Client: How does a nanobody grip a surface where greasy side chains lie among charges of both signs? My target is small ribosomal subunit protein uS5 from Nitrososphaerota.

Target sequence: MPDLKSEVVDVGIIQKMTANGQSTRFKAMVAVGDKNGWLGIGKGKSKQMRIAIEKATNQAFLNVNPIKLGCGSWECRCDEKHSVPFKVNGKGGSVRIEIIPAPRGLGLVAGGKIKRLLELAGLKDAWTTAKGSTNTMNSTSQAVLDCLKHTFSQG

Starting nanobody: QVQLQESGGGSVQAGGSLRLSCVASGSIRIILLMDWYRQAPGKQRELVAGIDFRGGITYGDFVKGRFTISRDNAKNTVYLQMDSLKPEDTAVYYCAALIRGRDYYIPKYWGHGTQVTVSS

The two are predicted to dock like this:
Amino acid sequence: MPDLKSEVVDVGIIQKMTANGQSTRFKAMVAVGDKNGWLGIGKGKSKQMRIAIEKATNQAFLNVNPIKLGCGSWECRCDEKHSVPFKVNGKGGSVRIEIIPAPRGLGLVAGGKIKRLLELAGLKDAWTTAKGSTNTMNSTSQAVLDCLKHTFSQG
Amino acid sequence: QVQLQESGGGSVQAGGSLRLSCVASGSIRIILLMDWYRQAPGKQRELVAGIDFRGGITYGDFVKGRFTISRDNAKNTVYLQMDSLKPEDTAVYYCAALIRGRDYYIPKYWGHGTQVTVSS
Repeated sequence: MPDLKSEVVDVGIIQKMTANGQSTRFKAMVAVGDKNGWLGIGKGKSKQMRIAIEKATNQAFLNVNPIKLGCGSWECRCDEKHSVPFKVNGKGGSVRIEIIPAPRGLGLVAGGKIKRLLELAGLKDAWTTAKGSTNTMNSTSQAVLDCLKHTFSQG
Repeated sequence: QVQLQESGGGSVQAGGSLRLSCVASGSIRIILLMDWYRQAPGKQRELVAGIDFRGGITYGDFVKGRFTISRDNAKNTVYLQMDSLKPEDTAVYYCAALIRGRDYYIPKYWGHGTQVTVSS
């Protein structure tokens, strides 16, 4: 069984006017990963922040996905699972992300939100490009997961 | 990078009072949530009280009005006033906080705990 660790990735507030007055709810996004080829992402909402995080965490554990790690860099040509096996593309909403194999030791060349998700999945070295509104964690997380799922497409 | 330090624990007789404090220090932009938990030997850790950054307060069912949580945002400190203490309140009390620093992710921090002992 993978040793999955959870991390809160985003917390926000939802305020709506209802028939009974103003309603305040919290939203949370949690990512889970083992830093060795598994990543899950979940969301939750509640009037209590603690419960929103709990719901997001439970959802994340239910939505873990395997990722095929490998070495796709011609320059490296090692047997280690430090990068992606080949270039992958993914999308979420208007966000488009590309993850490109990189040699051992380069590190993750990515924006902070994308970088943390990739770290949790177990990627150590990669180039990334991103287009669209990467501030939105929902679309960004979908695009990252889509990329990582495609690591099995070329099998 | 962030540390939580509890204080104010100790021994009291049933019916007595204690005031716990938890101070957060380090790289803090905002404390999103600050909670008190307790754990008695052989039992699971349970929520005592919590306060979020908007002032929303939650109490565990067993509190029944005996405890009051409050905060001092200027000092990054949360207090738990415990009145009408019972022997069953004997436990290690832990401070926990969800704190946004300069990083994009939001780590949860735990203190080391403070012992509260209530004798009959």

Consultant: It has to cover the hydrophobic groups without stranding the charges. Initially, binder L32, L33 and F53 meet target M49, L98 rests on target V8, and D35 forms a salt bridge with target R50. All structures and outcomes here are computed, with no experiment behind them.

Client: What do the binder mutations F53I and P107F do?

Consultant: They are predicted to improve binding, so this variant becomes the parent sequence. Binder I53 keeps target F26 but leaves I13 and M49, while F107 reaches target R116, where proline had no stable partner. Elsewhere, binder D52 gains a hydrogen bond to the target's M49 backbone and R100 a salt bridge with target D10, though I106 loses its backbone bond to target V8. Neither mutation can be credited alone.

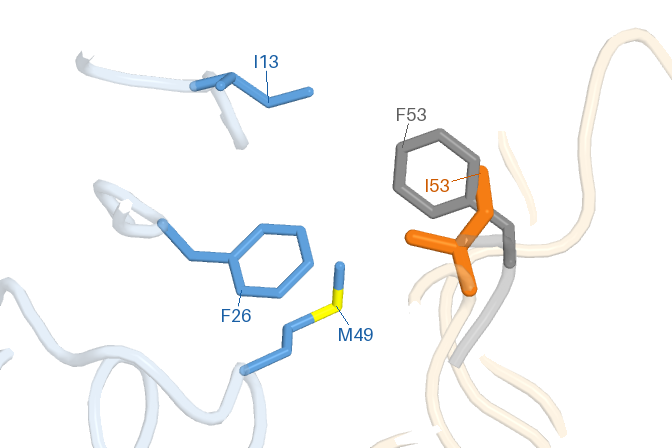
F53I beside target I13, F26 and M49, with the old side chain gray, the new one orange and target residues blue. Only one of the repeated predictions is pictured each time, with dashes for its possible hydrogen bonds; the discussion ignores those that don't recur across predictions.

Client: And L98I with F107W?

Consultant: Predicted affinity falls sharply. Tryptophan still meets target R116, but isoleucine only grazes target V8 and I53, whereas leucine sat against V8. Poorer fit at 98 is plausible, though not isolated here.

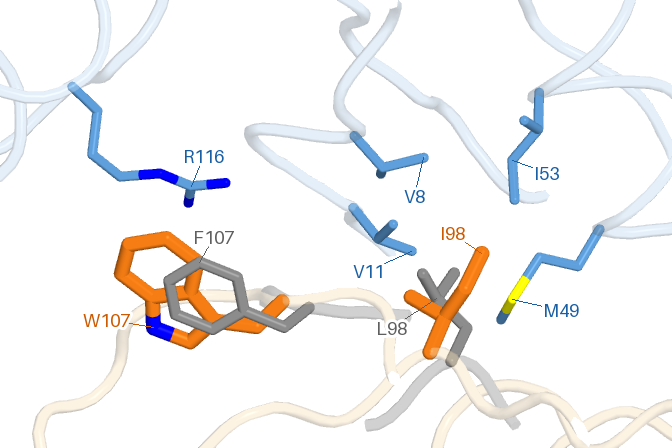
L98I and F107W with target V8, V11, M49, I53 and R116.

Client: What about L32F with D35Q?

Consultant: The pair is predicted to be very damaging. L32 covered target V11 and M49, and D35 paired with target R50. The variant cannot be placed reliably, so its contacts are unknown.

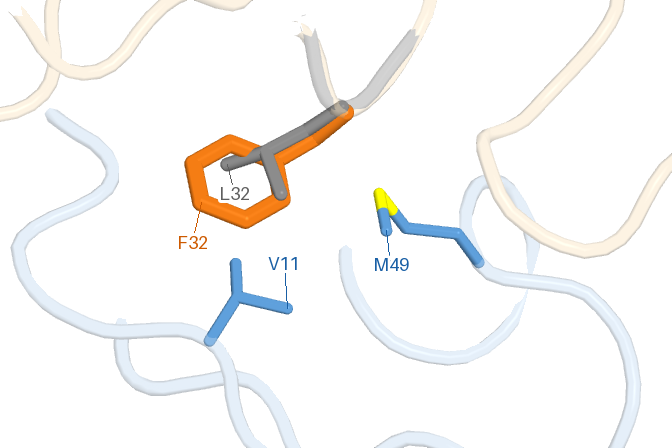
L32F overlaid on the parent's pose, with target V11 and M49.

Client: How does L98V fare?

Consultant: It comes out far behind in the prediction. Valine touches target I53 instead of V8, and binder D52 loses its hold on target M49, despite new contacts elsewhere. Valine and isoleucine both branch next to the backbone, which suggests that leucine's shape reaches V8 better.

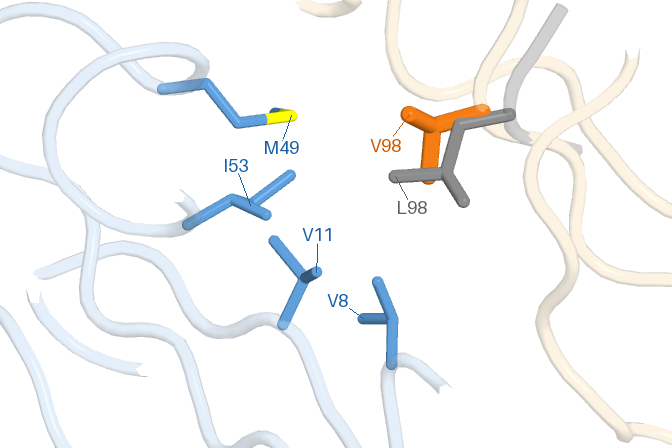
L98V among target V8, V11, M49 and I53.

Client: D35W together with I57Q?

Consultant: They are predicted to impair binding severely. I57 only brushed target Q48, so losing D35's bridge to target R50 is the likelier cause, but there is no dependable model of this complex to check.

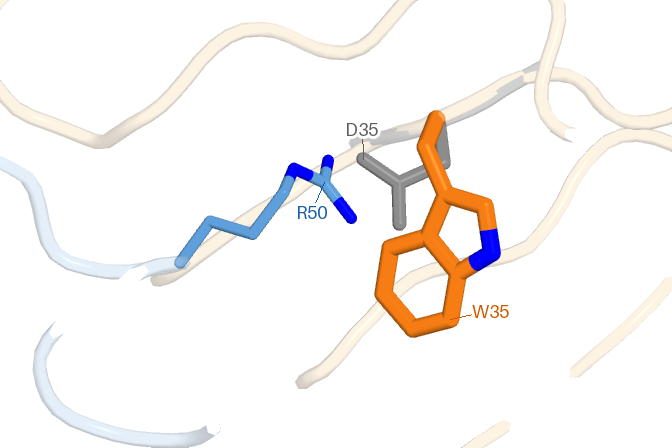
D35W superimposed on the parent's pose, near target R50.

Client: What happens with I53L and R100I?

Consultant: They are predicted to be tolerated, without gain, so the parent sequence stays. Leucine meets target F26 as isoleucine did. I100 merely skims target V11, giving up arginine's bond to that backbone and its bridge to target D10. The contacts don't explain why this costs so little.

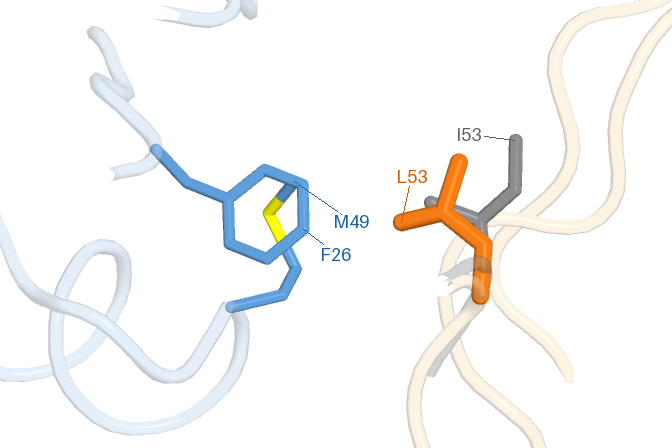
I53L with target F26 and M49.

Client: And R54A?

Consultant: Predicted affinity rises, and A54 is carried forward. Alanine lies against target T24 and F26, as arginine did. Perhaps a methyl group suffices there, sparing the cost of confining a long, charged chain.

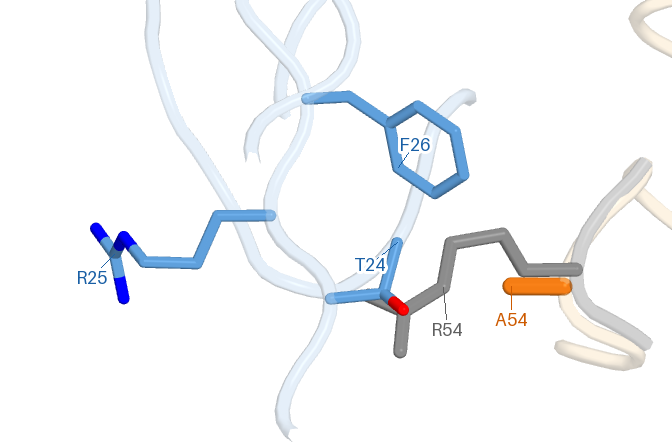
R54A beside target T24, R25 and F26.

Client: What does G56N do?

Consultant: It is predicted to be advantageous and joins the parent sequence. Glycine made no lasting contact, whereas asparagine hydrogen-bonds to the target's K47 backbone and leans on Q48. It probably helps anchor the binder to this target loop.

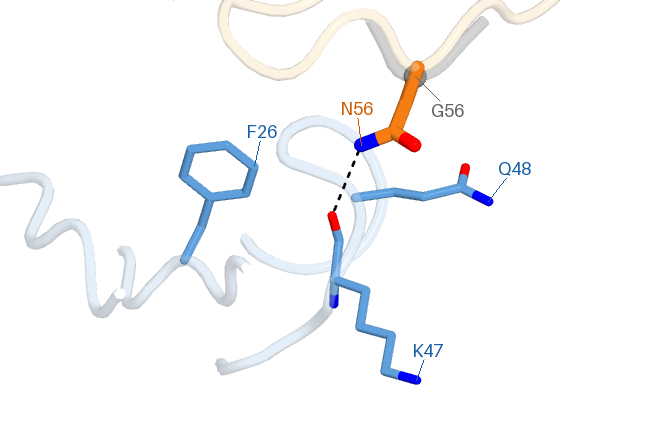
G56N with target F26, K47 and Q48.

Client: L33F plus I106E?

Consultant: That variant comes out behind in the prediction. Position 33 keeps target M49 but trades target R50 for I53. I106 lay against target D10 and V11; glutamate retains the backbone bond to target R116 but brings negative charge near D10, whose bridge with binder R100 disappears. Repulsion is a reasonable inference, though F33 may contribute.

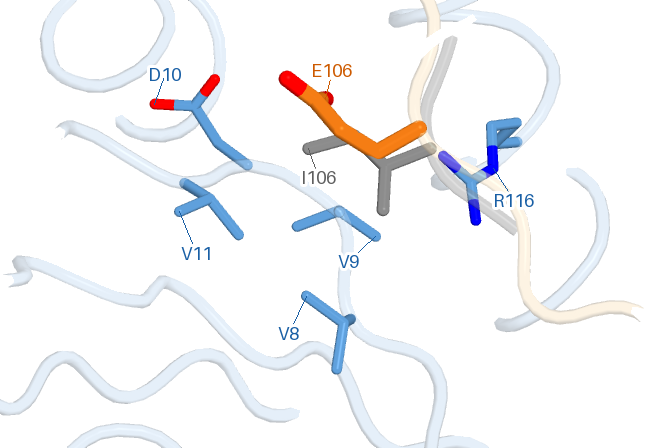
I106E with target V8, V9, D10, V11 and R116.

Client: How about T58P?

Consultant: It is predicted to impair binding. Both residues touch target R50, so contacts offer no explanation. Proline may strain the local backbone.

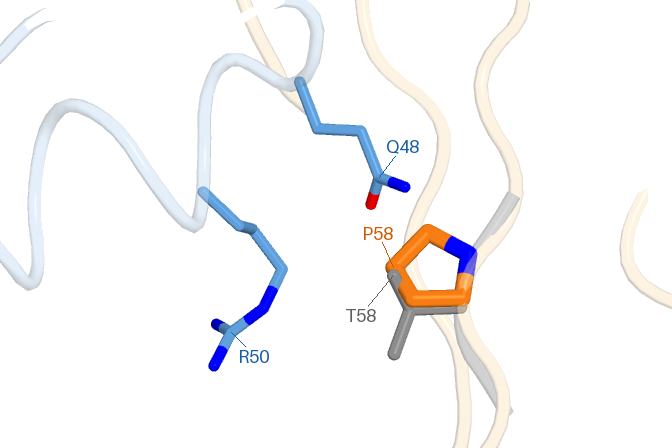
T58P near target Q48 and R50.

Client: And I53Q?

Consultant: Predicted affinity is about level, and the parent sequence keeps isoleucine. Glutamine loses target I13 but still meets F26, suggesting this position need not be strictly hydrophobic.

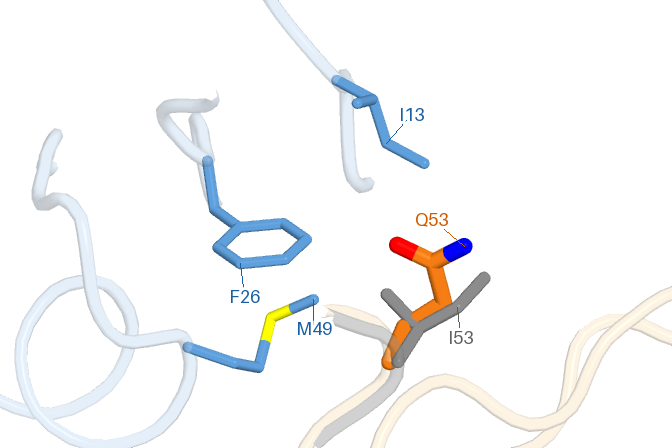
I53Q with target I13, F26 and M49.

Client: What comes of D52S?

Consultant: Predicted affinity falls steeply. Aspartate nestled against target M49 and hydrogen-bonded to its backbone; with serine, no trustworthy binding arrangement emerges. Serine may be too short to do the same job.

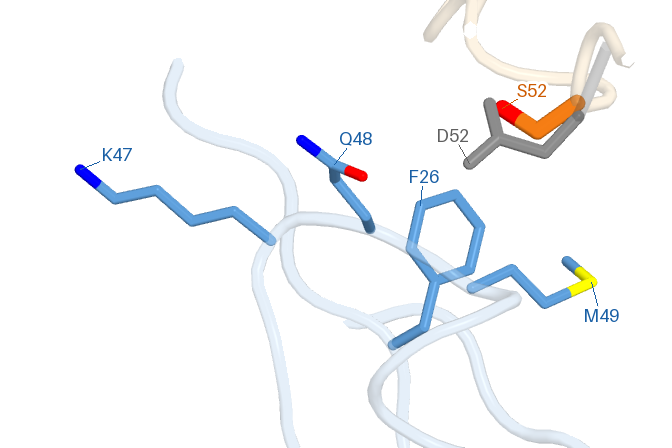
D52S with target F26, K47, Q48 and M49.

Client: What about Y105F?

Consultant: It is predicted to be tolerated, but brings no advantage and is not kept. The ring still lies on target G112 and K113, while the hydrogen bond to the G112 backbone goes. The hydroxyl therefore seems dispensable.

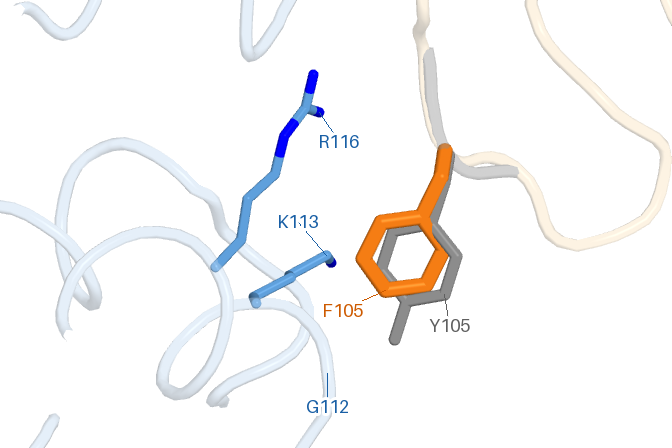
Y105F beside target G112, K113 and R116.

Client: L33I combined with D35N?

Consultant: This comes out far behind in the prediction. L33 touched target M49 and R50, and D35 paired with R50, but neither replacement holds a contact. The binder shifts, and its framework L47 leaves R50 too. Asparagine is close to aspartate in size, hinting that charge matters, although L33I confounds the comparison.

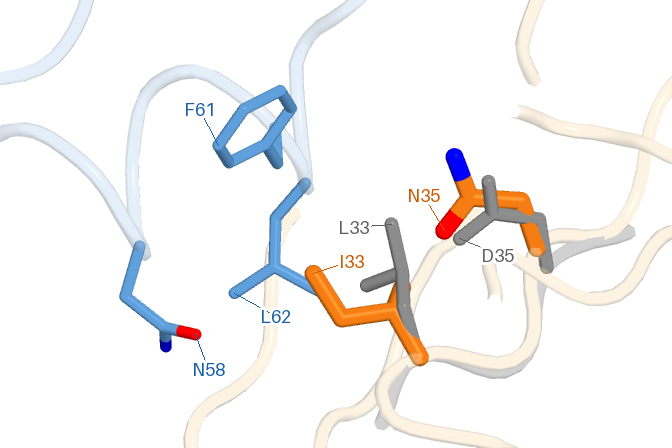
L33I and D35N, with the parent laid onto the variant's pose, near target N58, F61 and L62.

Client: And D35Y with F107L?

Consultant: They are predicted to be highly damaging. The parent's D35 and F107 engaged target R50 and R116 respectively, while the variant finds no convincing placement. Either mutation could be responsible.

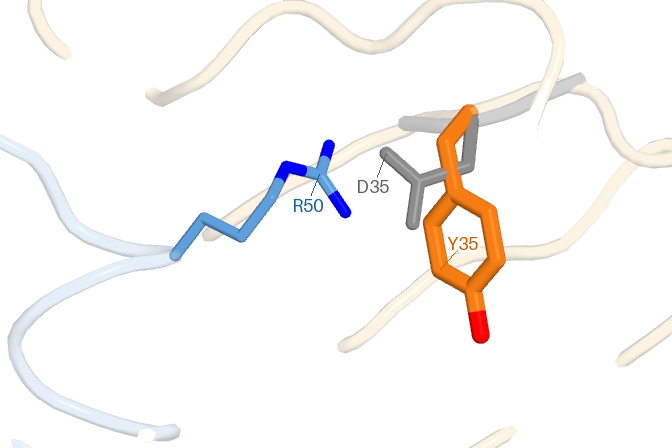
D35Y overlaid on the parent's pose, beside target R50.

Client: Which design is best overall?

Consultant: The one carrying F53I, R54A, G56N and P107F. It comes out far ahead of the start in the prediction, with a confidently modelled interface.

Its sequence: QVQLQESGGGSVQAGGSLRLSCVASGSIRIILLMDWYRQAPGKQRELVAGIDIAGNITYGDFVKGRFTISRDNAKNTVYLQMDSLKPEDTAVYYCAALIRGRDYYIFKYWGHGTQVTVSS

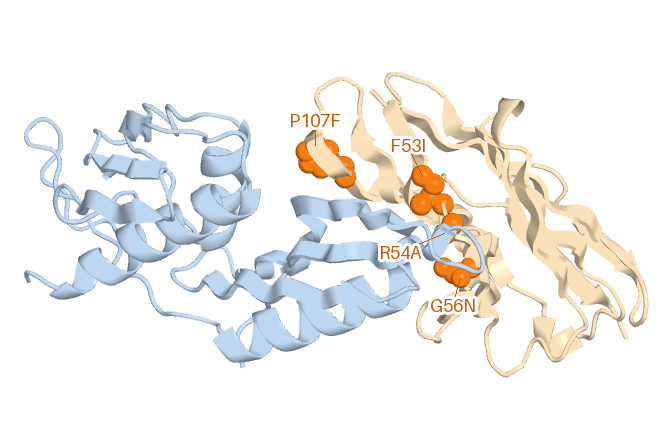
The final complex, with the target pale blue, the binder pale orange and side chains that differ from the start as orange spheres.

Client: So what does this target want from a binder?

Consultant: The predictions favor aspartate at binder position 35 facing target R50, with L33, L47 and T58 around that arginine. Every variant replacing D35 falls far behind, although each carries another mutation. Single mutations support aspartate at 52 and asparagine at 56 for bonding to the target backbone, leucine at 98 against target V8, and alanine over arginine at 54.

They also favor keeping F107 against target R116, though its contribution is never isolated. Positions 53, 100 and 105 show some latitude. Avoid valine and probably isoleucine at 98, proline at 58, serine at 52 and, less certainly, negative charge at 106 beside target D10.